# Design review: a nanobody against a PqqD family protein

The target was a PqqD family protein from Hyphomicrobiales, or possibly a single domain of it.

Target sequence: MLDLSTMVKKSAAQVSCVLNEEVAVLNVERALYFGLQGVGAYVWDRLEEPRSVAEICDDVLANFDVPPDVCQRDVMGFLDSLSEAGLIETVRA

Starting nanobody: DVQLQASGGGSVQAGGSLRLSCVASQNILDFKSMGWYRQVPGSQRERVALIRPYMTEYAGSVEGRFTISRDNAKNSIYLQMNNLKPEDSAVYYCRADGEGSYWGQGTQVTVSS

Predicted starting complex, target first:
Amino acid sequence: MLDLSTMVKKSAAQVSCVLNEEVAVLNVERALYFGLQGVGAYVWDRLEEPRSVAEICDDVLANFDVPPDVCQRDVMGFLDSLSEAGLIETVRA
Amino acid sequence: DVQLQASGGGSVQAGGSLRLSCVASQNILDFKSMGWYRQVPGSQRERVALIRPYMTEYAGSVEGRFTISRDNAKNSIYLQMNNLKPEDSAVYYCRADGEGSYWGQGTQVTVSS
């Protein structure tokens, strides 16, 4: 379970590209295909370097018209899903 | 109790398209995820596609051919199935995951060569 202070970055075990306004991400170890769009594509692009969950939420609030409570829940849920899929990794603080 | 009503199945020639629909009895934003599974007689249900906030996931066997989407105003998800193959023939089930797991009744898809 991620919390607001957790730092995350893209895993080395994935490849991604832009396709039809969507980011397509493949987990090379599991042969699973994922689509990210809208806020998801935006967040994904910001994870080349470690970012805290709180920073990610703040960036989404600054760039998308979403209520703050919805933003935090959906961003945290999204990052949990990426972690479960092996697409991101946590970084020591 | 959550009810899921799937529809849109039918018979189609290989290369054809179908669109499945699944209507939920409650606000679909309350689920962690929704998705489509399929099953042929004698086999386990196979996950075909999932949709979550900001993210979709597909089985490798349907990559590039199937698209899951949702319409929050209609409490519905859809599966657009293009370039259908005989091996796509199955009963397709809608599923929702929240506090529990819920299944719709299946809708038959038959693809003939």

The site combined a strand, A31 to L36, with the loop residue Q37 and helical surfaces at V39, G40 and from D74 to A85. Numbering is sequential along each chain, with no antibody scheme applied. Every structure and effect on binding described here came from computation, not experiment.

The starting nanobody made contact mainly through CDR2. Its R52 lay against target S81, P53 against D74, and Y54 among V39, G40, D74, V75 and F78. Binder M55 touched target F34, L36, F78 and L82, while E57 rested on F34. Binder T56 and Y58 formed backbone hydrogen bonds with target G35 and Y33, and both Y58 and framework E63 leaned on Y33. Each round mutated the working design, the best so far, and was compared with it.

## 1. E57D and Y58Q

E57D and Y58Q in the binder's CDR2 were expected to lower affinity for the target. The variant had no reliable pose, so its contacts could not be read. A shorter acid may have covered target F34 less well, and glutamine lacked the ring that had rested on Y33. The starting nanobody remained the working design.

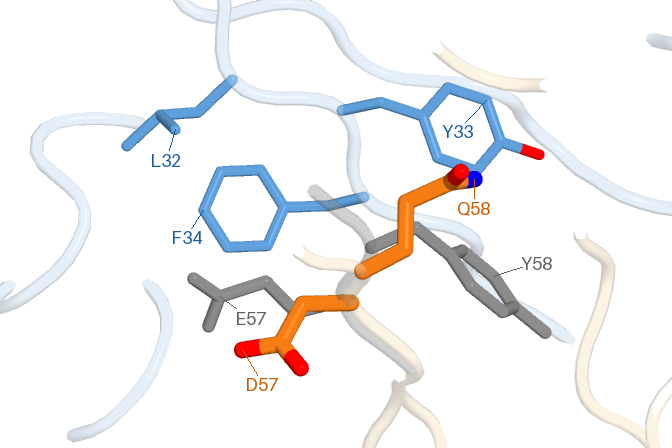
E57D and Y58Q near target L32, Y33 and F34, with old side chains in gray, new ones in orange and target residues in blue. Throughout, dashed lines are the polar contacts of just the one model drawn; some don't hold up in repeat predictions, and the text doesn't count them.

## 2. R52G and E57M

After R52G and E57M, predicted affinity was higher. Binder M57 reached target L32 as well as F34, plausibly a better match for those nonpolar side chains than a charged glutamate. G52 gave up the contact with target S81. Elsewhere, binder M55 lost L36 and L82, and T56 lost one hydrogen bond to G35. Neither mutation was tested alone, and both entered the working design.

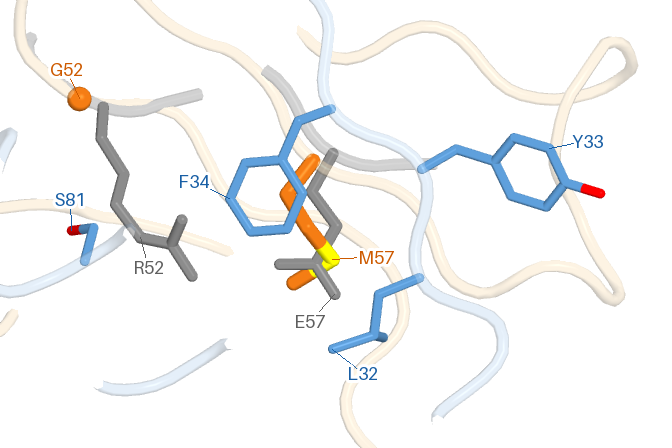
E57M and R52G with target L32, Y33, F34 and S81.

## 3. L29D and Y54T

Next to the working design, the L29D and Y54T variant was predicted to bind far worse. No dependable pose emerged. Binder Y54 had lain against the target's helices and bonded to Q37 through its backbone, and threonine was probably too small to cover that surface. In CDR1, L29 had made a backbone hydrogen bond to target R73, so the loss could not be assigned to one position. Both mutations were dropped.

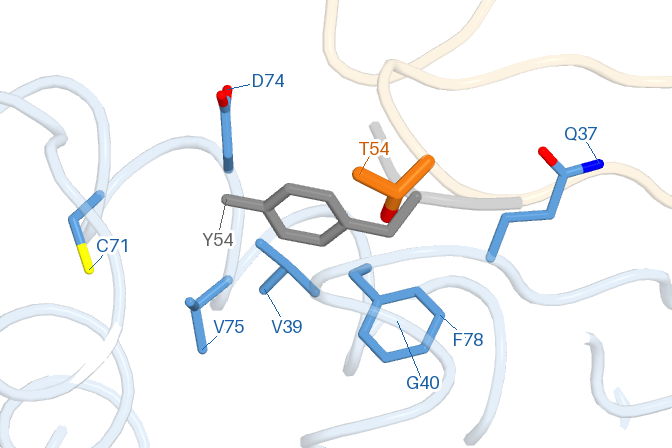
Y54T laid onto the earlier design's pose, with target Q37, V39, G40, D74, V75 and F78.

## 4. Y54R and Y58L

Y54R with Y58L greatly weakened predicted affinity, and the binder could not be placed with confidence. Arginine offered length, but its charge and flexibility may have been a poor substitute for a ring beside target V39, V75 and F78. Binder Y58 now held target Y33 only through its backbone, leaving the effect of leucine unclear. Neither was kept.

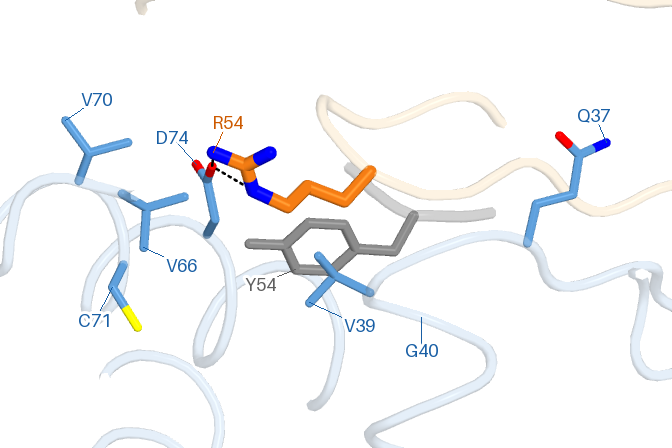
Y54R with target Q37, V39, G40, V66, V70, C71 and D74.

## 5. Y54L and M57E

Y54L and M57E were expected to lower affinity sharply. The modelled pose was unreliable. Leucine kept binder position 54 hydrophobic but removed its broad, flat face, while glutamate returned a charge to the spot beside target L32 and F34. Either could have contributed, and the working design stood.

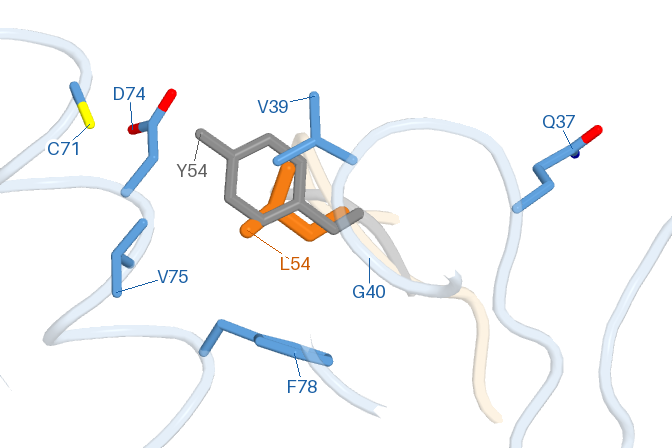
Y54L with target Q37, V39, G40, D74, V75 and F78.

## 6. Y54L and M57I

After Y54L and M57I, computed affinity was lower, again without a trustworthy pose. This variant differed from the previous one only at binder position 57, and its loss was smaller. That suggested a nonpolar residue suited target L32 and F34 better than an acid, although two uncertain poses made for modest evidence. The pair was discarded.

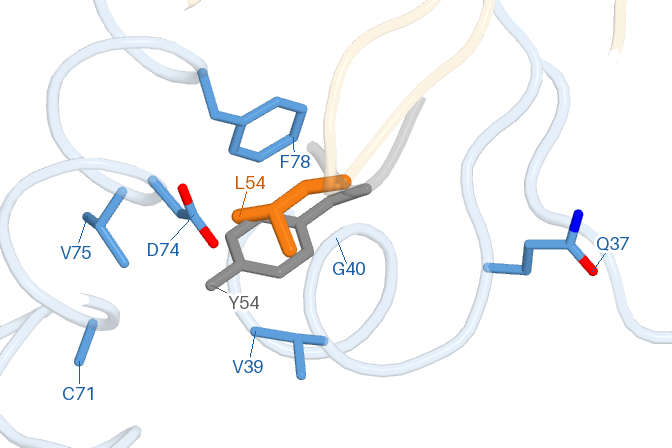
Y54L beside target Q37, V39, G40, D74, V75 and F78.

## 7. L29S, Y54I, Y58R and A59G

The variant carrying L29S, Y54I, Y58R and A59G was predicted to bind far worse than the working design. It found no convincing placement. Binder L29 and Y58 had contributed backbone hydrogen bonds, and A59 had only grazed target A31 and L32. Losing the Y54 ring was therefore the likeliest cause, though the four mutations could not be separated. None was retained.

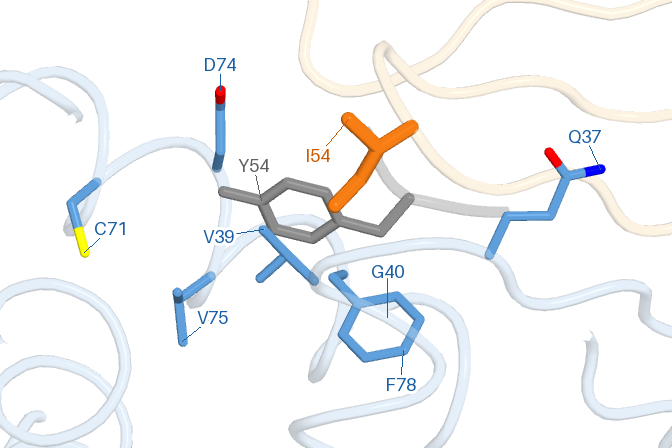
Y54I laid onto the earlier design's pose, with target Q37, V39, G40, D74, V75 and F78.

## 8. Y54S and Y58N

Y54S with Y58N severely weakened modelled affinity and left the pose uncertain. Both binder tyrosines became small polar residues. Serine could have covered little of target V39, V75 and F78, and asparagine, which tends to disfavor strands, may have unsettled the backbone pairing with Y33. The working design was unchanged.

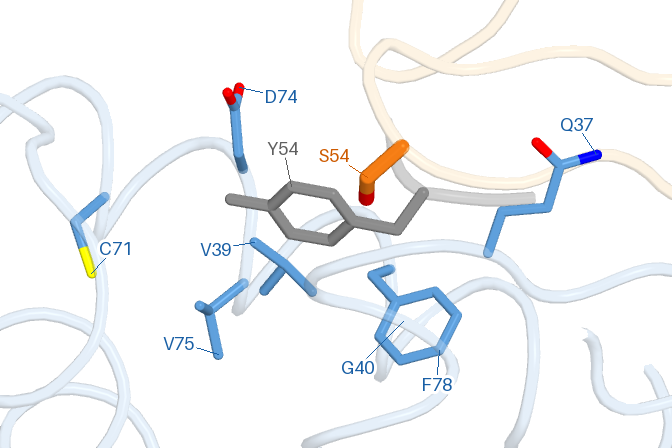
Y54S laid onto the earlier design's pose, with target Q37, V39, G40, D74, V75 and F78.

## 9. M55F and Y58M

M55F and Y58M were expected to raise affinity greatly. Binder F55 kept methionine's contacts with target F34 and F78 and added S81. A rigid ring plausibly fitted those aromatic neighbors better than a flexible chain. M58 preserved the backbone hydrogen bond with target Y33. Elsewhere, binder K32 gained contact with target G77, while Y54 lost its backbone bond to Q37. Both mutations were carried forward.

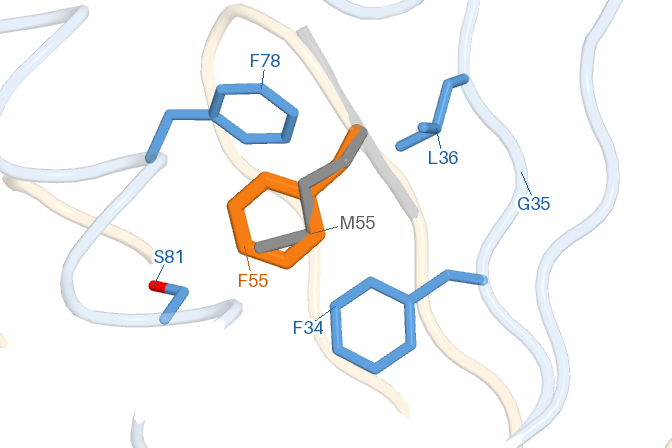
M55F with target F34, G35, L36, F78 and S81.

## 10. Y54K, F55N, T56V and A59N

After Y54K, F55N, T56V and A59N, predicted affinity was lower. The binder adopted a different pose. K54 bonded to the backbone of target A62 and lay against N63 and F64, while N55 hydrogen-bonded to the backbones of L61 and A62. Binder V56 and N59 made no lasting contact, so the bond with target G35 was gone. Removing both rings had probably cost CDR2 its hold on the original site, and the variant was set aside.

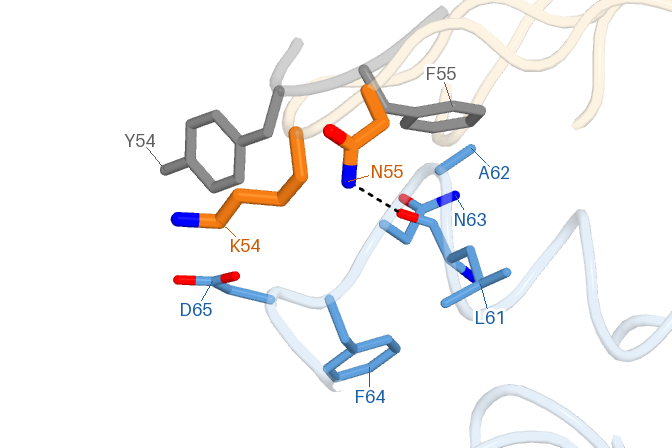
Y54K and F55N with target L61 to D65, the old binder laid onto the new pose.

## 11. K32Y, F55L, M57E and M58Y

Against the working design, the K32Y, F55L, M57E and M58Y variant was predicted to bind far worse. No pose was credible. Tyrosine could not reproduce the salt bridge that binder K32 had formed with target E84, leucine removed the ring between target F34 and F78, and glutamate put a charge beside L32 and F34. Any of these might have mattered, and all four mutations were dropped.

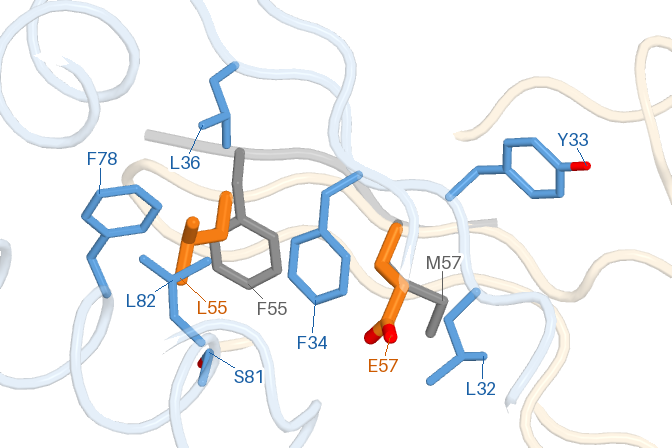
F55L and M57E laid onto the earlier design's pose, with target L32, Y33, F34, L36, F78, S81 and L82.

## 12. L29S and M58Y

L29S with M58Y left predicted affinity about as it was. Binder S29 only brushed target R73, where L29 had made a backbone hydrogen bond, and Y58 kept the backbone bond with Y33. Unless the two effects cancelled, methionine and tyrosine served equally at position 58, which pointed to M55F as the main source of the gain in round 9. The working design kept L29 and M58.

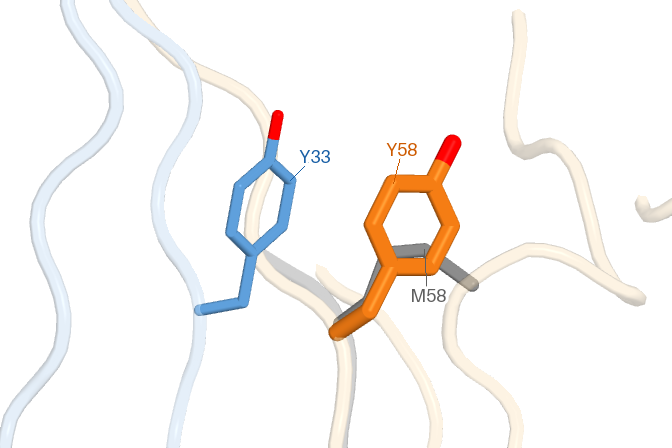
M58Y beside target Y33.

## 13. D30N, Y54F, F55V and M57F

D30N, Y54F, F55V and M57F were expected to lower affinity steeply. The resulting pose was too uncertain to interpret. Asparagine removed the charge behind binder D30's salt bridge with target R73, and valine offered much less surface to target F34 and F78. With those changes present, the phenylalanines at binder positions 54 and 57 could not be judged individually. Nothing was adopted.

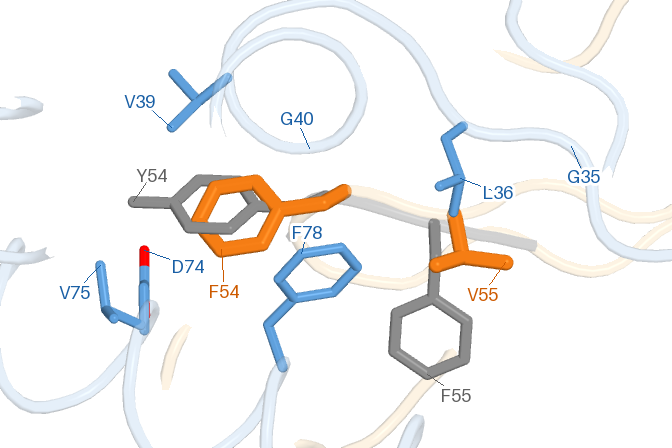
Y54F and F55V with target G35, L36, V39, G40, D74, V75 and F78.

## 14. K32R, G52R, P53L and Y54W

After K32R, G52R, P53L and Y54W, computed affinity was higher. Binder R32 kept the salt bridge with target E84, though not the contact with G77. The restored R52 also paired with E84 and hydrogen-bonded to S81, while L53 stayed against D74. W54 met the same helical residues as tyrosine and regained the backbone bond with Q37.

Binder F55 additionally reached target L36, L82 and A85 and made a backbone hydrogen bond to Q37. In exchange, binder L29 and D30 let go of target R73, and M57 lost L32. The larger ring and added positive charge may have seated CDR2 more snugly, but no single mutation could be credited. All four joined the working design.

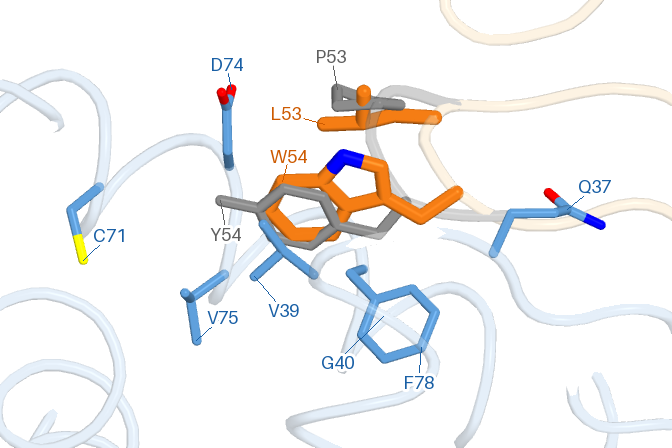
Y54W and P53L with target Q37, V39, G40, C71, D74, V75 and F78.

## 15. R32K, L53Y, F55L and T56D

The R32K, L53Y, F55L and T56D variant was predicted to bind far worse than the working design, and it had no reliable pose. Lysine at binder position 32 had reached target E84 before, making it an unlikely culprit. More plausibly, leucine underfilled the space F55 had occupied, or aspartate disturbed T56's hydrogen bonds to target G35 and Q37. Tyrosine might also have crowded target D74. The set was rejected.

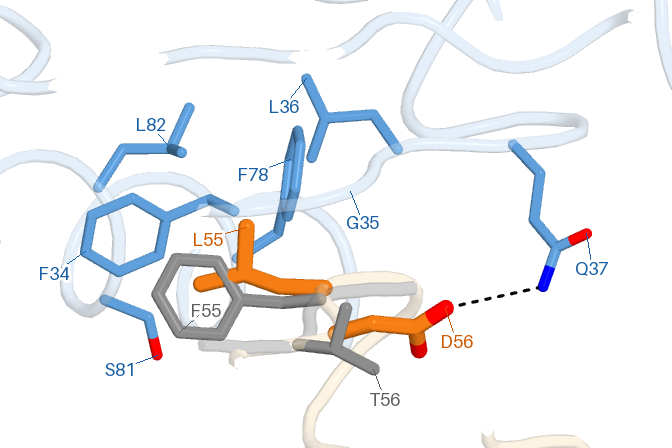
F55L and T56D with target F34, G35, L36, Q37, F78, S81 and L82.

## 16. W54F and F55I

W54F with F55I greatly weakened predicted affinity, leaving no dependable placement. Both binder positions stayed hydrophobic but shrank, and branched isoleucine lacked the flat face that had met target F34 and F78. Hydrophobicity alone thus seemed insufficient for this pair, with size and shape probably mattering too. W54 and F55 stayed.

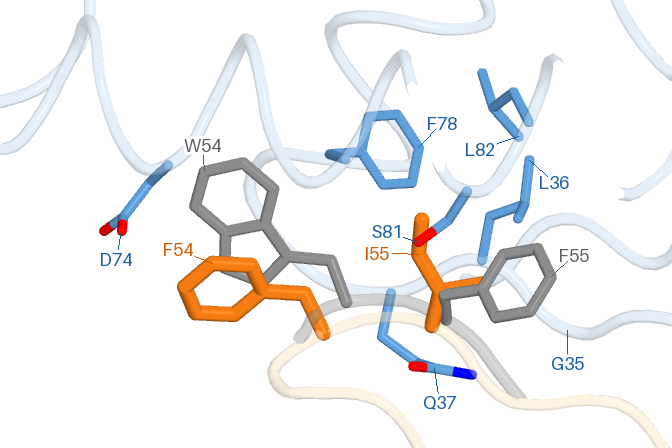
W54F and F55I laid onto the earlier design's pose, with target G35, L36, Q37, D74, F78, S81 and L82.

## 17. R52W and F55Y

R52W and F55Y were expected to lower affinity by a large margin. The pose was again uncertain. Tryptophan replaced binder R52, which had bonded to target S81 and E84, with an uncharged, bulky ring. Tyrosine may have pushed a hydroxyl into the nonpolar surroundings of target L36, F78 and L82. Their effects could not be separated, and neither was kept.

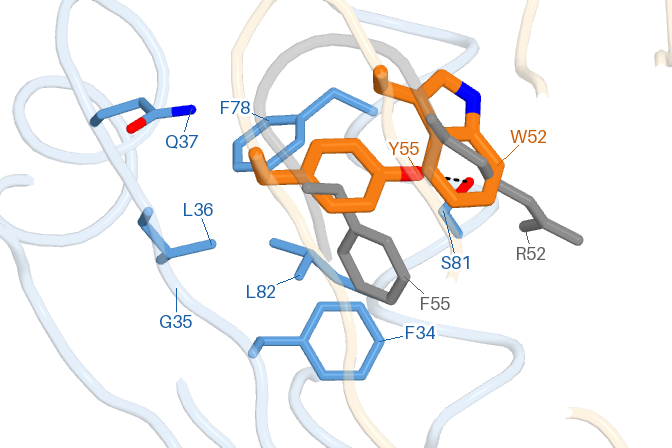
F55Y and R52W with target F34, G35, L36, Q37, F78, S81 and L82.

## What the predictions favored

The best design came from round 14. It had a confidently modelled interface and was predicted to bind far better than the starting nanobody, from which it differed by K32R, P53L, Y54W, M55F, E57M and Y58M.

Final nanobody: DVQLQASGGGSVQAGGSLRLSCVASQNILDFRSMGWYRQVPGSQRERVALIRLWFTMMAGSVEGRFTISRDNAKNSIYLQMNNLKPEDSAVYYCRADGEGSYWGQGTQVTVSS

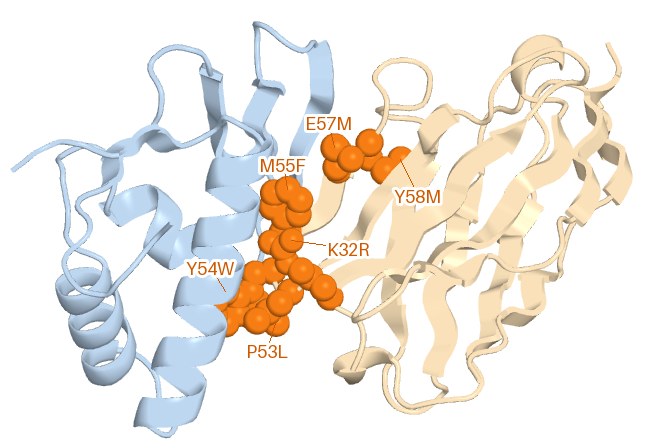
The final complex, with the target in pale blue, the binder in pale orange and side chains that differ from the start as orange spheres.

The predictions favored adjacent aromatic residues at the center of CDR2. Binder position 54 did best with tryptophan or tyrosine against target V39, G40, D74, V75 and F78. Position 55 did best with phenylalanine among target F34, L36, F78, S81, L82 and A85.

Along the target's strand, they favored keeping the hydrogen bonds of binder T56 to G35 and Q37, with methionine at 57 over F34. Position 58 paired with target Y33 through its backbone and accepted methionine or tyrosine. At the helical edge, binder R32 and R52 complemented target E84, and L53 lay against D74. The contacts with target R73 appeared dispensable.

The predictions argued against small, aliphatic or charged replacements for the ring at 54, against leucine, isoleucine, valine, asparagine or tyrosine at 55, and against acids at 56 and 57. Because every round combined mutations, these cautions were firmest for positions 54 and 55 as a pair and more tentative for any one substitution.